Substitutions in a minibinder against a DUF427 domain-containing protein

The target is a DUF427 domain-containing protein from Rhodospirillales.

Target sequence: MTDESHRAEISMAGEPYVAKVAGVTVARSDRAMVLEEVYGEKSYPPVIYFPREDVAAESLQPTDHHSHCPIKGDASYFTVKADGEALENAAWTYPQPLPQAAAVKGYVAFYPDKVIVERA

Starting 69-residue binder: QSLREEFDEYFDEFDDEDLEEFAEFLYALAGRPYDSDLVEAAQEEVKTLKTREERYEYLRKFFEREFLN

Co-folded model of the target and the binder:
Amino acid sequence: MTDESHRAEISMAGEPYVAKVAGVTVARSDRAMVLEEVYGEKSYPPVIYFPREDVAAESLQPTDHHSHCPIKGDASYFTVKADGEALENAAWTYPQPLPQAAAVKGYVAFYPDKVIVERA
Amino acid sequence: QSLREEFDEYFDEFDDEDLEEFAEFLYALAGRPYDSDLVEAAQEEVKTLKTREERYEYLRKFFEREFLN
Repeated sequence: MTDESHRAEISMAGEPYVAKVAGVTVARSDRAMVLEEVYGEKSYPPVIYFPREDVAAESLQPTDHHSHCPIKGDASYFTVKADGEALENAAWTYPQPLPQAAAVKGYVAFYPDKVIVERA
Repeated sequence: QSLREEFDEYFDEFDDEDLEEFAEFLYALAGRPYDSDLVEAAQEEVKTLKTREERYEYLRKFFEREFLN
């Protein structure tokens, strides 16, 4: 259930971003989007979403894990594979997002404690 | 500053009546996708507990289990 205090705000990052696993680049994009979840007046650490085509296809292995967000919709997950590492369910996407997340439809985001995401 | 330190700072900003919202907020703090099933379970536990100390202990363990392993 959405309420007015919990919202998603999406904007263009405006600069290039990379995602890395053990020093290996798994995504690089000049077109990344920034999604901020907002609670009242407070802005919290943003999540960087990469266009799917800017993520190395061999690095993503779909899983059967799913979750639901009342303002973003249903997330599908991937294991992130690179350099002999396999990080179970460490990436996600909203293939059919709810309206507040429409701008990141099909984009891929990564768990920040598992995948290093930074400005390029 | 570590996520554990941030947890404590943000926890202190939420009154008891807002701790169910705090359970939702933890996903934004950790940078992980909101998960309704887990949020609802955490919110139900917060409703059941009787003191702020019990709620802190539960939410801290929840946070550590879901986001810091």

Every binding verdict here is computed from predicted structures, with nothing measured.

1. Changing the binder's loop residue Tyr34 to Leu yields a mutant predicted to grip the target less firmly than the parent sequence, here the starting design. Tyrosine lies against the target's His6, Cys69 and Pro70, while leucine reaches only the latter two. The broad aromatic ring probably covers this patch better. The parent stays.

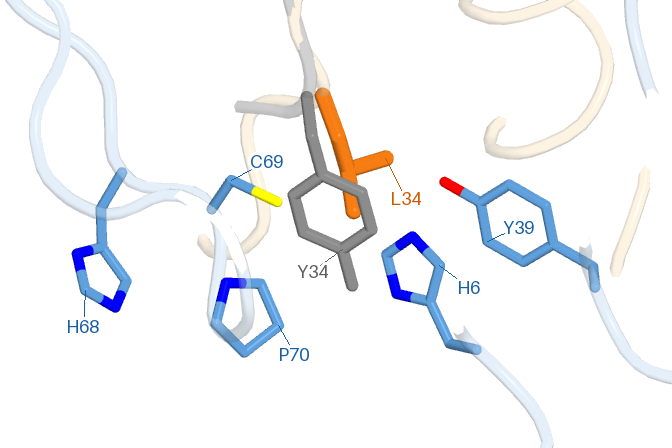
Tyr34 to Leu near the target's His6, Cys69 and Pro70, with the old side chain gray, the new one orange and target residues blue. These views use one predicted model apiece and draw its polar contacts as dashes; the discussion ignores those that don't recur across predictions.

2. Ala28 to Lys, in the binder's second helix: a much worse binder, by prediction. Alanine's methyl group rests against the target's Tyr44, whereas the lysine mutant cannot be placed reliably on the target. A long, charged side chain may not fit where the helix approaches so closely. Ala28 is kept.

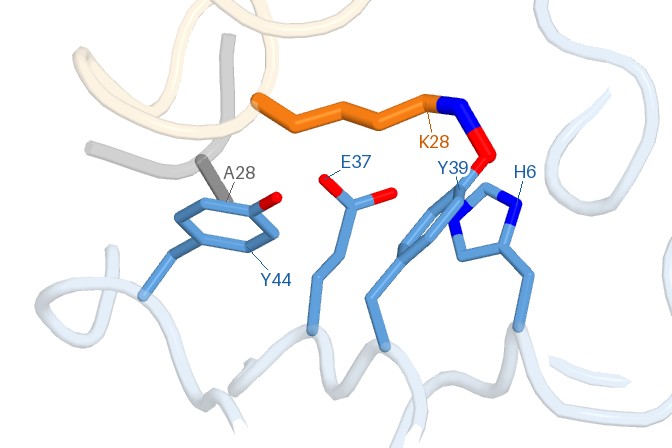
Ala28 to Lys beside the target's Glu37, Tyr39 and Tyr44.

3. Glu24 to Phe, also in the binder's second helix: probable impairment of modelled binding. Glutamate lies against the target's Tyr39 and hydrogen bonds to it through the backbone, although it sits near the like charge of target Asp3. Phenylalanine removes that repulsion and touches His6, Tyr39 and Tyr44, but the hydrogen bond disappears. The wider contact apparently fails to compensate, and Glu24 stays.

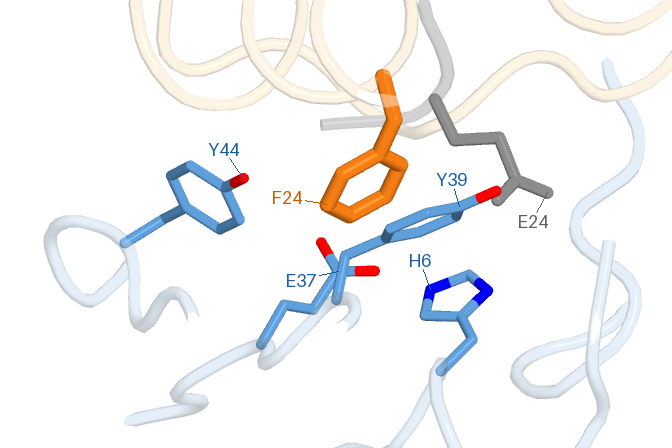
Glu24 to Phe among the target's His6, Tyr39 and Tyr44.

4. With Arg32 to Asp in the binder's loop, the mutant is predicted to fall far short of the parent sequence. Arginine leans on the target's Tyr111 and forms a salt bridge with its Asp113. Aspartate leaves the binding arrangement uncertain, plausibly because it turns that attraction into repulsion. The substitution is dropped.

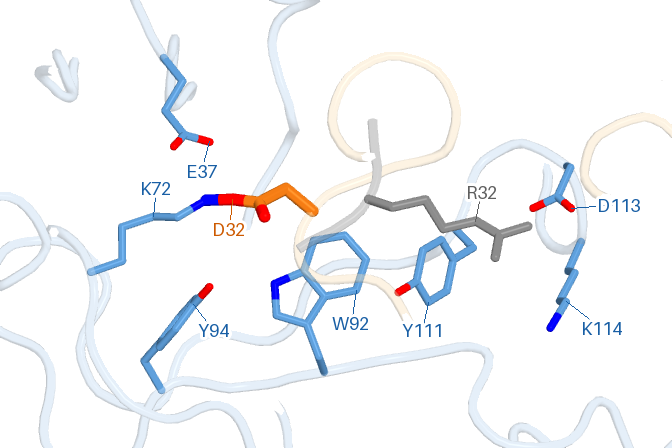
Arg32 to Asp near the target's Tyr111, Asp113 and Lys114.

5. Combining Phe22 to Leu, Tyr34 to Leu and Ser36 to Asp is computed to be strongly negative for binding. The binder's Phe22, in the second helix, has no steady target contact, but its Ser36, in the third, nestles against target His68 and hydrogen bonds to that residue's backbone. No dependable complex emerges. Leu34 is already unfavorable alone, and the other two cannot be judged separately. None is retained.

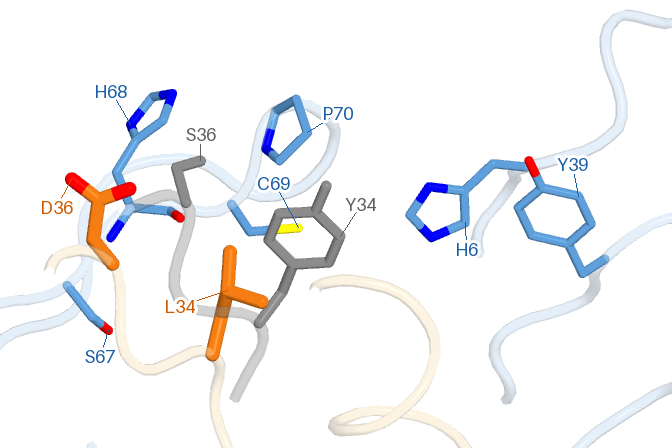
Tyr34 to Leu and Ser36 to Asp near the target's His68, Cys69 and Pro70.

6. With the binder's Arg32 changed to Ser, the modelled complex seems more loosely bound. Serine cannot form the salt bridge to target Asp113 and offers little surface to Tyr111, which may explain why the mutant's position is unresolved. The penalty is milder than with aspartate, but the parent stands.

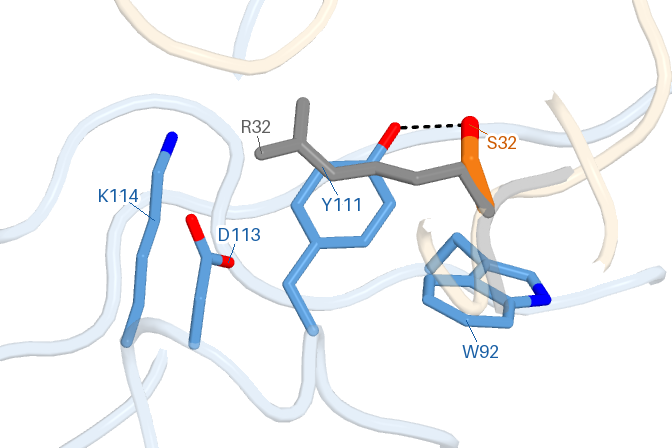
Arg32 to Ser beside the target's Tyr111 and Asp113.

7. Arg32 to Trp yields a binder expected to hold the target far less firmly than the parent sequence. An indole ring could in principle stack on the target's Tyr111, yet no convincing arrangement appears. Tryptophan lacks arginine's charge and flexibility, and its bulk may crowd the loop. Arg32 remains.

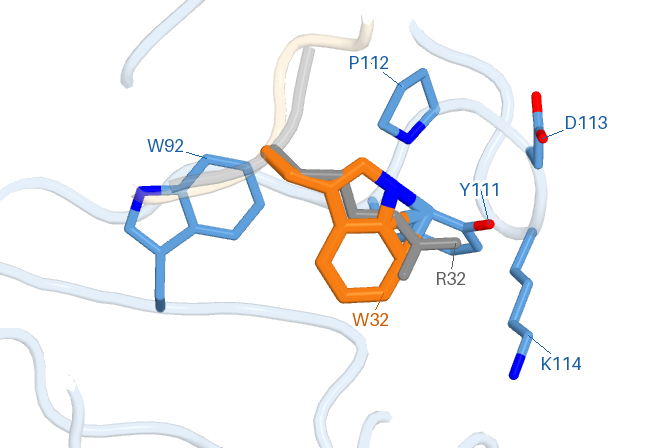
Arg32 to Trp near the target's Trp92, Tyr111 and Asp113.

8. Glu24 to Met, Leu29 to Phe and Arg32 to Trp together: a far worse predicted binder. These replace the binder's partners for target Tyr39 and Asp113 and enlarge Leu29, a second-helix residue with no consistent target contact. The mutant's placement is doubtful. Trp32 alone does comparable damage, so little can be learned about the other two, and all are discarded.

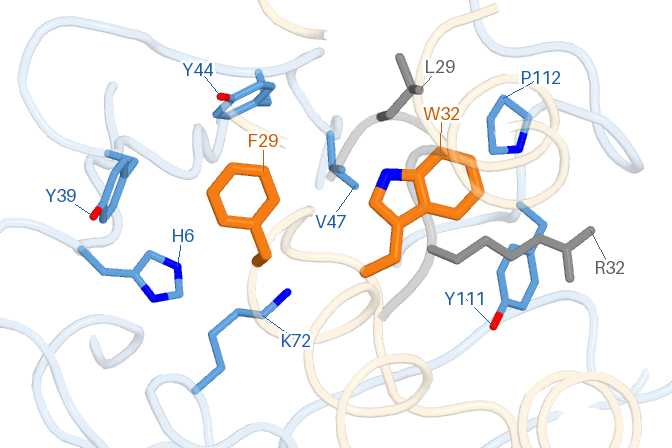
Arg32 to Trp and Leu29 to Phe near the target's Tyr44, Val47 and Tyr111.

9. Glu13 to Gln, Ala30 to Val and Ser36 to Ala in the binder: probable severe impairment, according to the prediction. Glu13, in the first helix, only grazes target Lys42, and Ala30, in the second, only grazes target Pro112. The mutant finds no clear docking position. Losing serine's hydroxyl beside target His68 is a plausible cause, though it is not tested alone. The parent is unchanged.

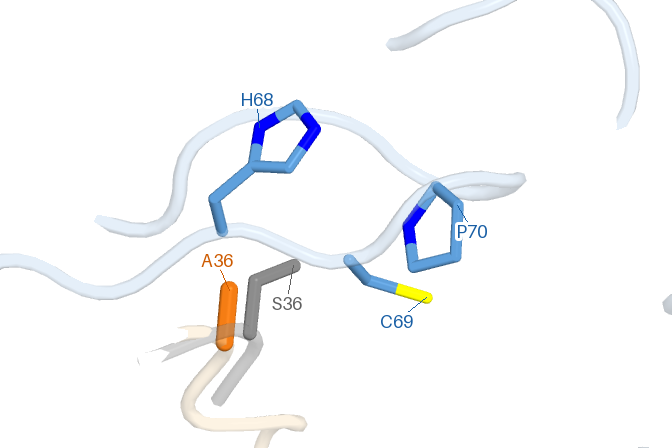
Ser36 to Ala beside the target's His68, Cys69 and Pro70.

10. With Glu13 to Ala, Glu21 to Asp and Arg32 to Ser in place, the binder is predicted to underperform the parent sequence badly. Its loop residue Glu21 normally just brushes the target's Ser5 and Tyr39, and the mutant's contacts cannot be read reliably. The drop exceeds that for Ser32 alone, suggesting that one or both peripheral glutamates matter more than their light contacts imply. All three substitutions are dropped.

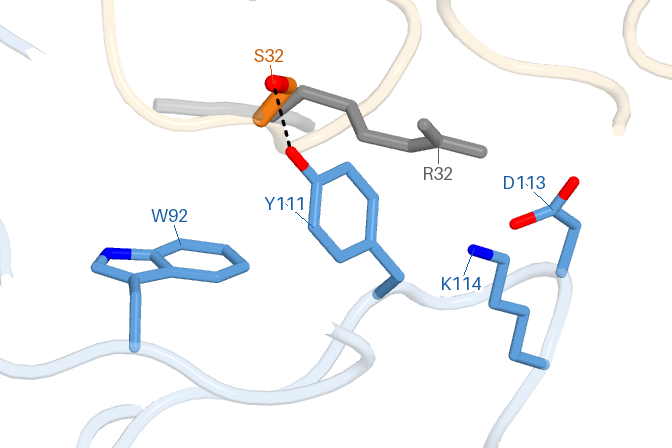
Arg32 to Ser near the target's Trp92, Tyr111 and Asp113.

11. Computed against the parent sequence, the binder's Ser36 to Asn is negative for binding. Serine sits close enough to target His68 for their backbones to hydrogen bond, while asparagine gives no trustworthy arrangement. Its amide can also form hydrogen bonds, so the difficulty is probably size or geometry. Ser36 is kept.

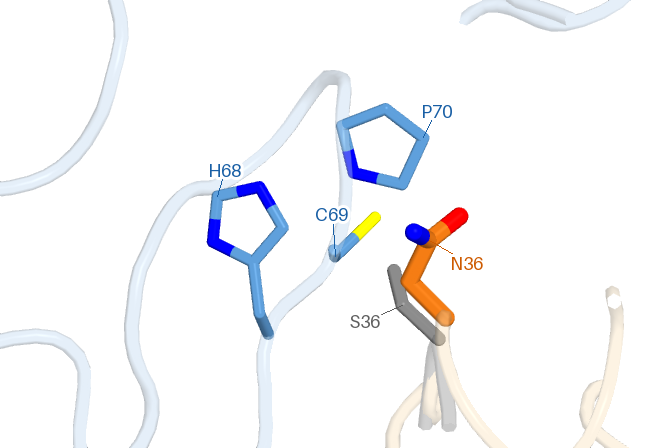
Ser36 to Asn next to the target's His68.

12. With Leu29 to Val, Arg32 to Gln and Ser36 to Tyr in the binder, the predicted complex seems much looser. Glutamine gives up the charge facing target Asp113, tyrosine brings a large ring to the close approach at target His68, and valine suits a helix less well than leucine. Any of these might explain the uncertain placement, and none is adopted.

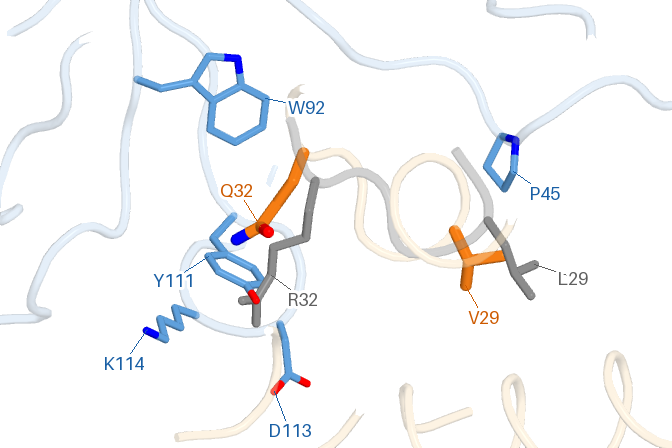
Arg32 to Gln and Leu29 to Val near the target's Pro45, Tyr111 and Asp113.

13. Leu29 to Met, Pro33 to Leu and Asp35 to Asn yield a binder with a far weaker modelled grip. In the parent's loop, Pro33 rests against the target's Tyr77 and Trp92, and Asp35 against its Ser67. The mutant has no well-defined bound position. Proline both stiffens a loop and fits well against aromatic rings, so its loss is a reasonable but unproven suspect. The parent stays.

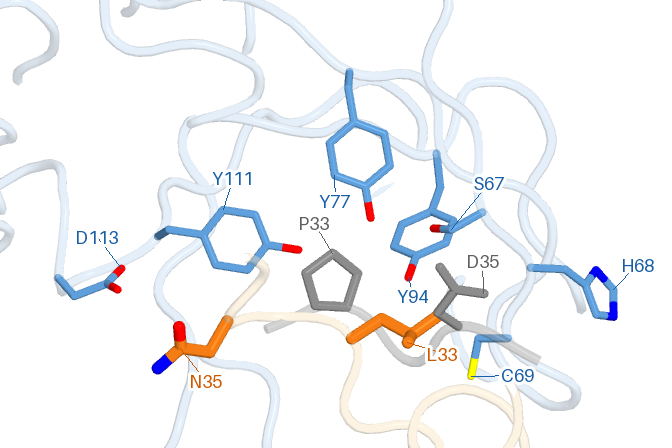
Pro33 to Leu and Asp35 to Asn near the target's Ser67, Tyr77 and Tyr111.

14. Ala28 to Gly, Arg32 to Tyr and Ser36 to Thr: a much poorer binder, as computed. The substitutions remove the methyl group facing target Tyr44, give up the salt bridge to Asp113 and add a branch beside His68. With three contact points altered and no reliable complex to inspect, the blame cannot be divided. The set is discarded.

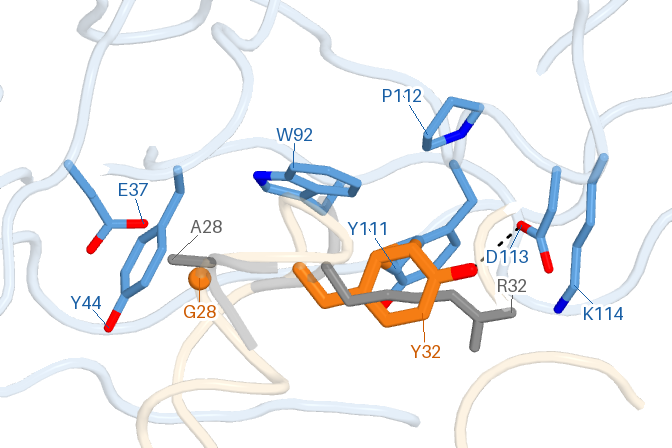
Arg32 to Tyr and Ala28 to Gly near the target's Tyr44, Tyr111 and Asp113.

15. The binder's Glu21 to Phe: probable impairment of predicted binding. Glutamate only skims the target's Ser5 and Tyr39, and phenylalanine leaves the docking ambiguous. Such slight contacts do not explain the loss, and Glu21 is retained.

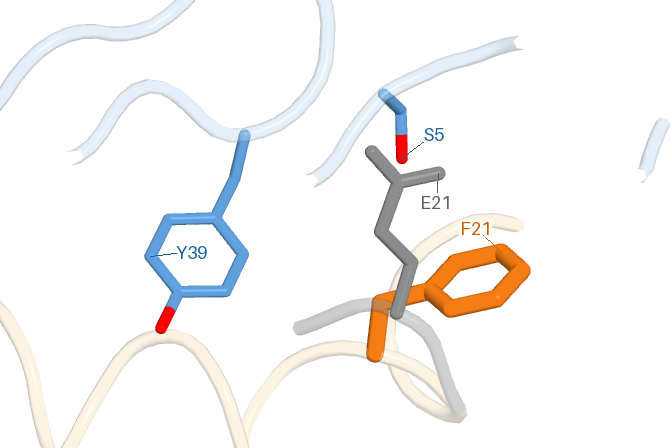
Glu21 to Phe near the target's Ser5 and Tyr39.

16. With Tyr10 to Glu, Phe25 to Pro and Glu54 to Ala in place, the binder is predicted to outbind the parent sequence by a wide margin. Tyr10, in the first helix, and Phe25, in the second, both lie against target Tyr44 in the parent. Glu10 now hardly reaches it, while Pro25 meets both Tyr39 and Tyr44. Position 54, in the fourth helix, has no steady target contact either way. Elsewhere, binder Glu6 gains a salt bridge to target Lys42 and a hydrogen bond to Tyr44, and binder Ala28 reaches target Glu37, although binder Tyr34 leaves target His6. Removing two large rings may let the helices settle closer, but no single substitution can take the credit. This mutant becomes the parent sequence.

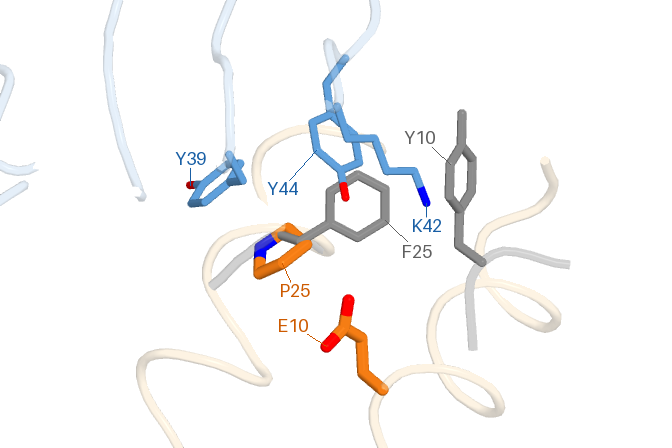
Phe25 to Pro and Tyr10 to Glu around the target's Tyr39, Lys42 and Tyr44.

17. Computed against the new parent sequence, Glu21 to Asp, Tyr34 to Leu and Ser36 to Asp are strongly negative for binding. The binder's Glu21 now has no lasting target contact, while its Tyr34 covers target Cys69 and Pro70 and its Ser36 still bonds to His68. The mutant cannot be positioned with confidence. Mutant 5 shares Leu34 and Asp36, suggesting that this pair is poorly tolerated in either background. None is carried forward.

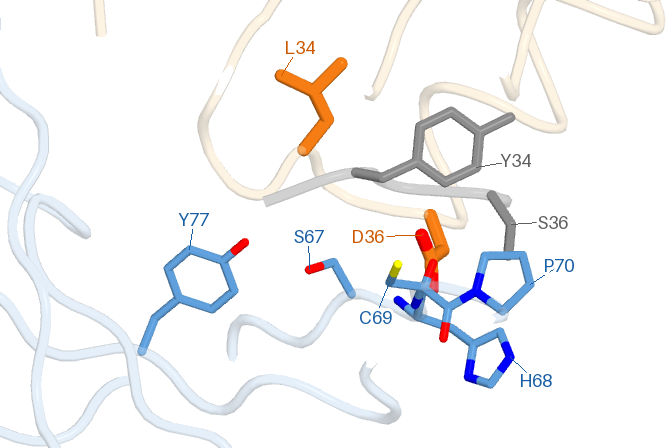
Tyr34 to Leu and Ser36 to Asp, laid onto the parent's pose, near the target's His68, Cys69 and Pro70.

18. With the binder's Arg32 changed to Thr, the modelled complex seems more tightly bound. Threonine keeps the contact with target Tyr111, giving up the Asp113 salt bridge but also escaping the nearby positive charge of Lys114. Binder Glu10 now lies against target Tyr44 and takes over from Glu6 both the hydrogen bond to it and the salt bridge to Lys42, while binder Leu29 loses target Pro45. The Asp113 salt bridge is therefore dispensable here. Threonine's methyl group may suit Tyr111 better than serine does, but the earlier substitutions at this position use a different parent, so the background may matter too. Thr32 joins the parent sequence.

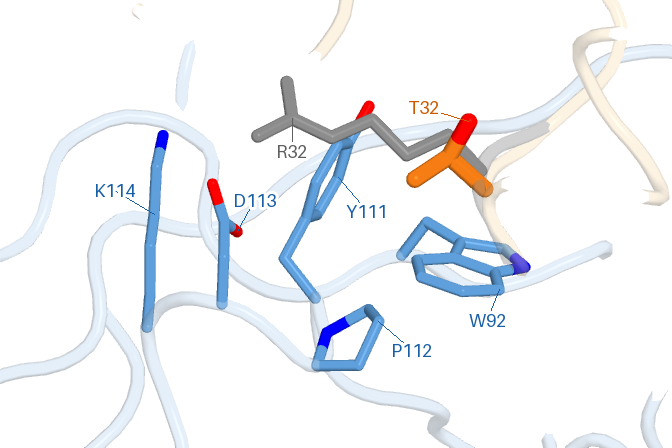
Arg32 to Thr beside the target's Tyr111, Asp113 and Lys114.

19. Pro25 to Ala yields a binder predicted to grip the target far less firmly than the parent sequence. Proline contacts the target's Tyr39 and Tyr44, whereas alanine only brushes Tyr44. Binder Glu24 also loses its backbone hydrogen bond to Tyr39, and binder Tyr34 its contact with target His6, which the parent had regained. Proline probably supplies both a fitting surface and a backbone shape that positions its neighbors. Pro25 stays.

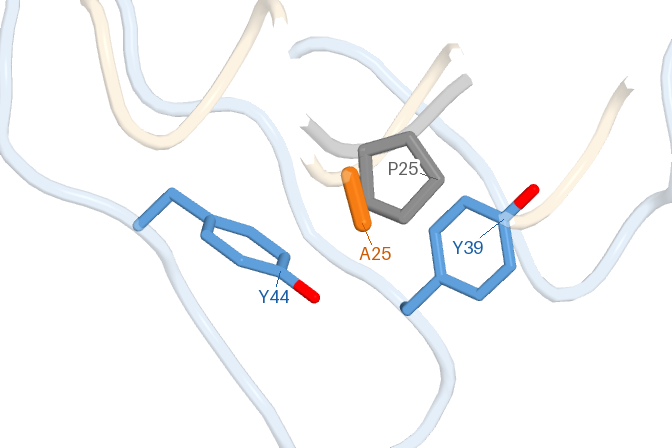
Pro25 to Ala beside the target's Tyr39 and Tyr44.

The best design overall is mutant 18, which carries Tyr10 to Glu, Phe25 to Pro, Arg32 to Thr and Glu54 to Ala. It is predicted to bind far better than the starting design, with a confidently modelled interface.

Final sequence: QSLREEFDEEFDEFDDEDLEEFAEPLYALAGTPYDSDLVEAAQEEVKTLKTREARYEYLRKFFEREFLN

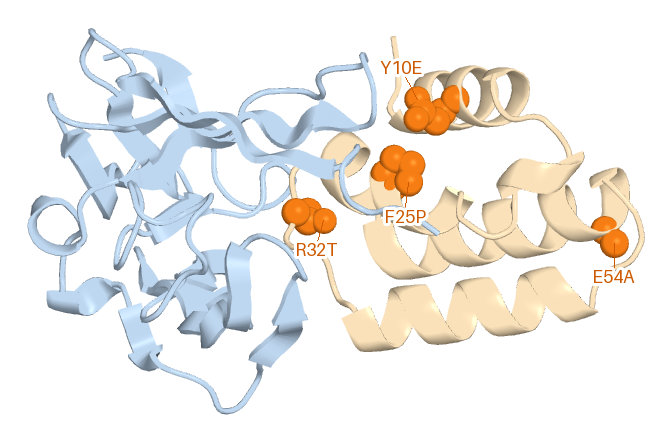
The final complex, with the target pale blue, the binder pale orange and the side chains that differ from the start shown as orange spheres.

Around the target's Tyr39 and Tyr44, the predictions favor compact binder side chains: proline at 25 and alanine at 28, with Leu29 alongside and Glu24 keeping its backbone hydrogen bond to Tyr39. Acidic residues at binder positions 10 and 13 pair with target Lys42, and Glu10 also hydrogen bonds to Tyr44.

In the binder's loop, the favored design sets threonine at 32 against target Tyr111, proline at 33 against Tyr77, Trp92 and Tyr111, an aromatic tyrosine at 34 over His6, Cys69 and Pro70, and aspartate at 35 beside Ser67. A small serine at binder position 36 bonds to the backbone of target His68.

The predictions disfavor phenylalanine at binder positions 21 or 24, alanine at 25, lysine at 28, aspartate, serine or tryptophan at 32, leucine at 34 and asparagine at 36, each tested alone in one parent. Overall, they favor a close fit against the target's aromatic rings and intact backbone hydrogen bonds over added bulk.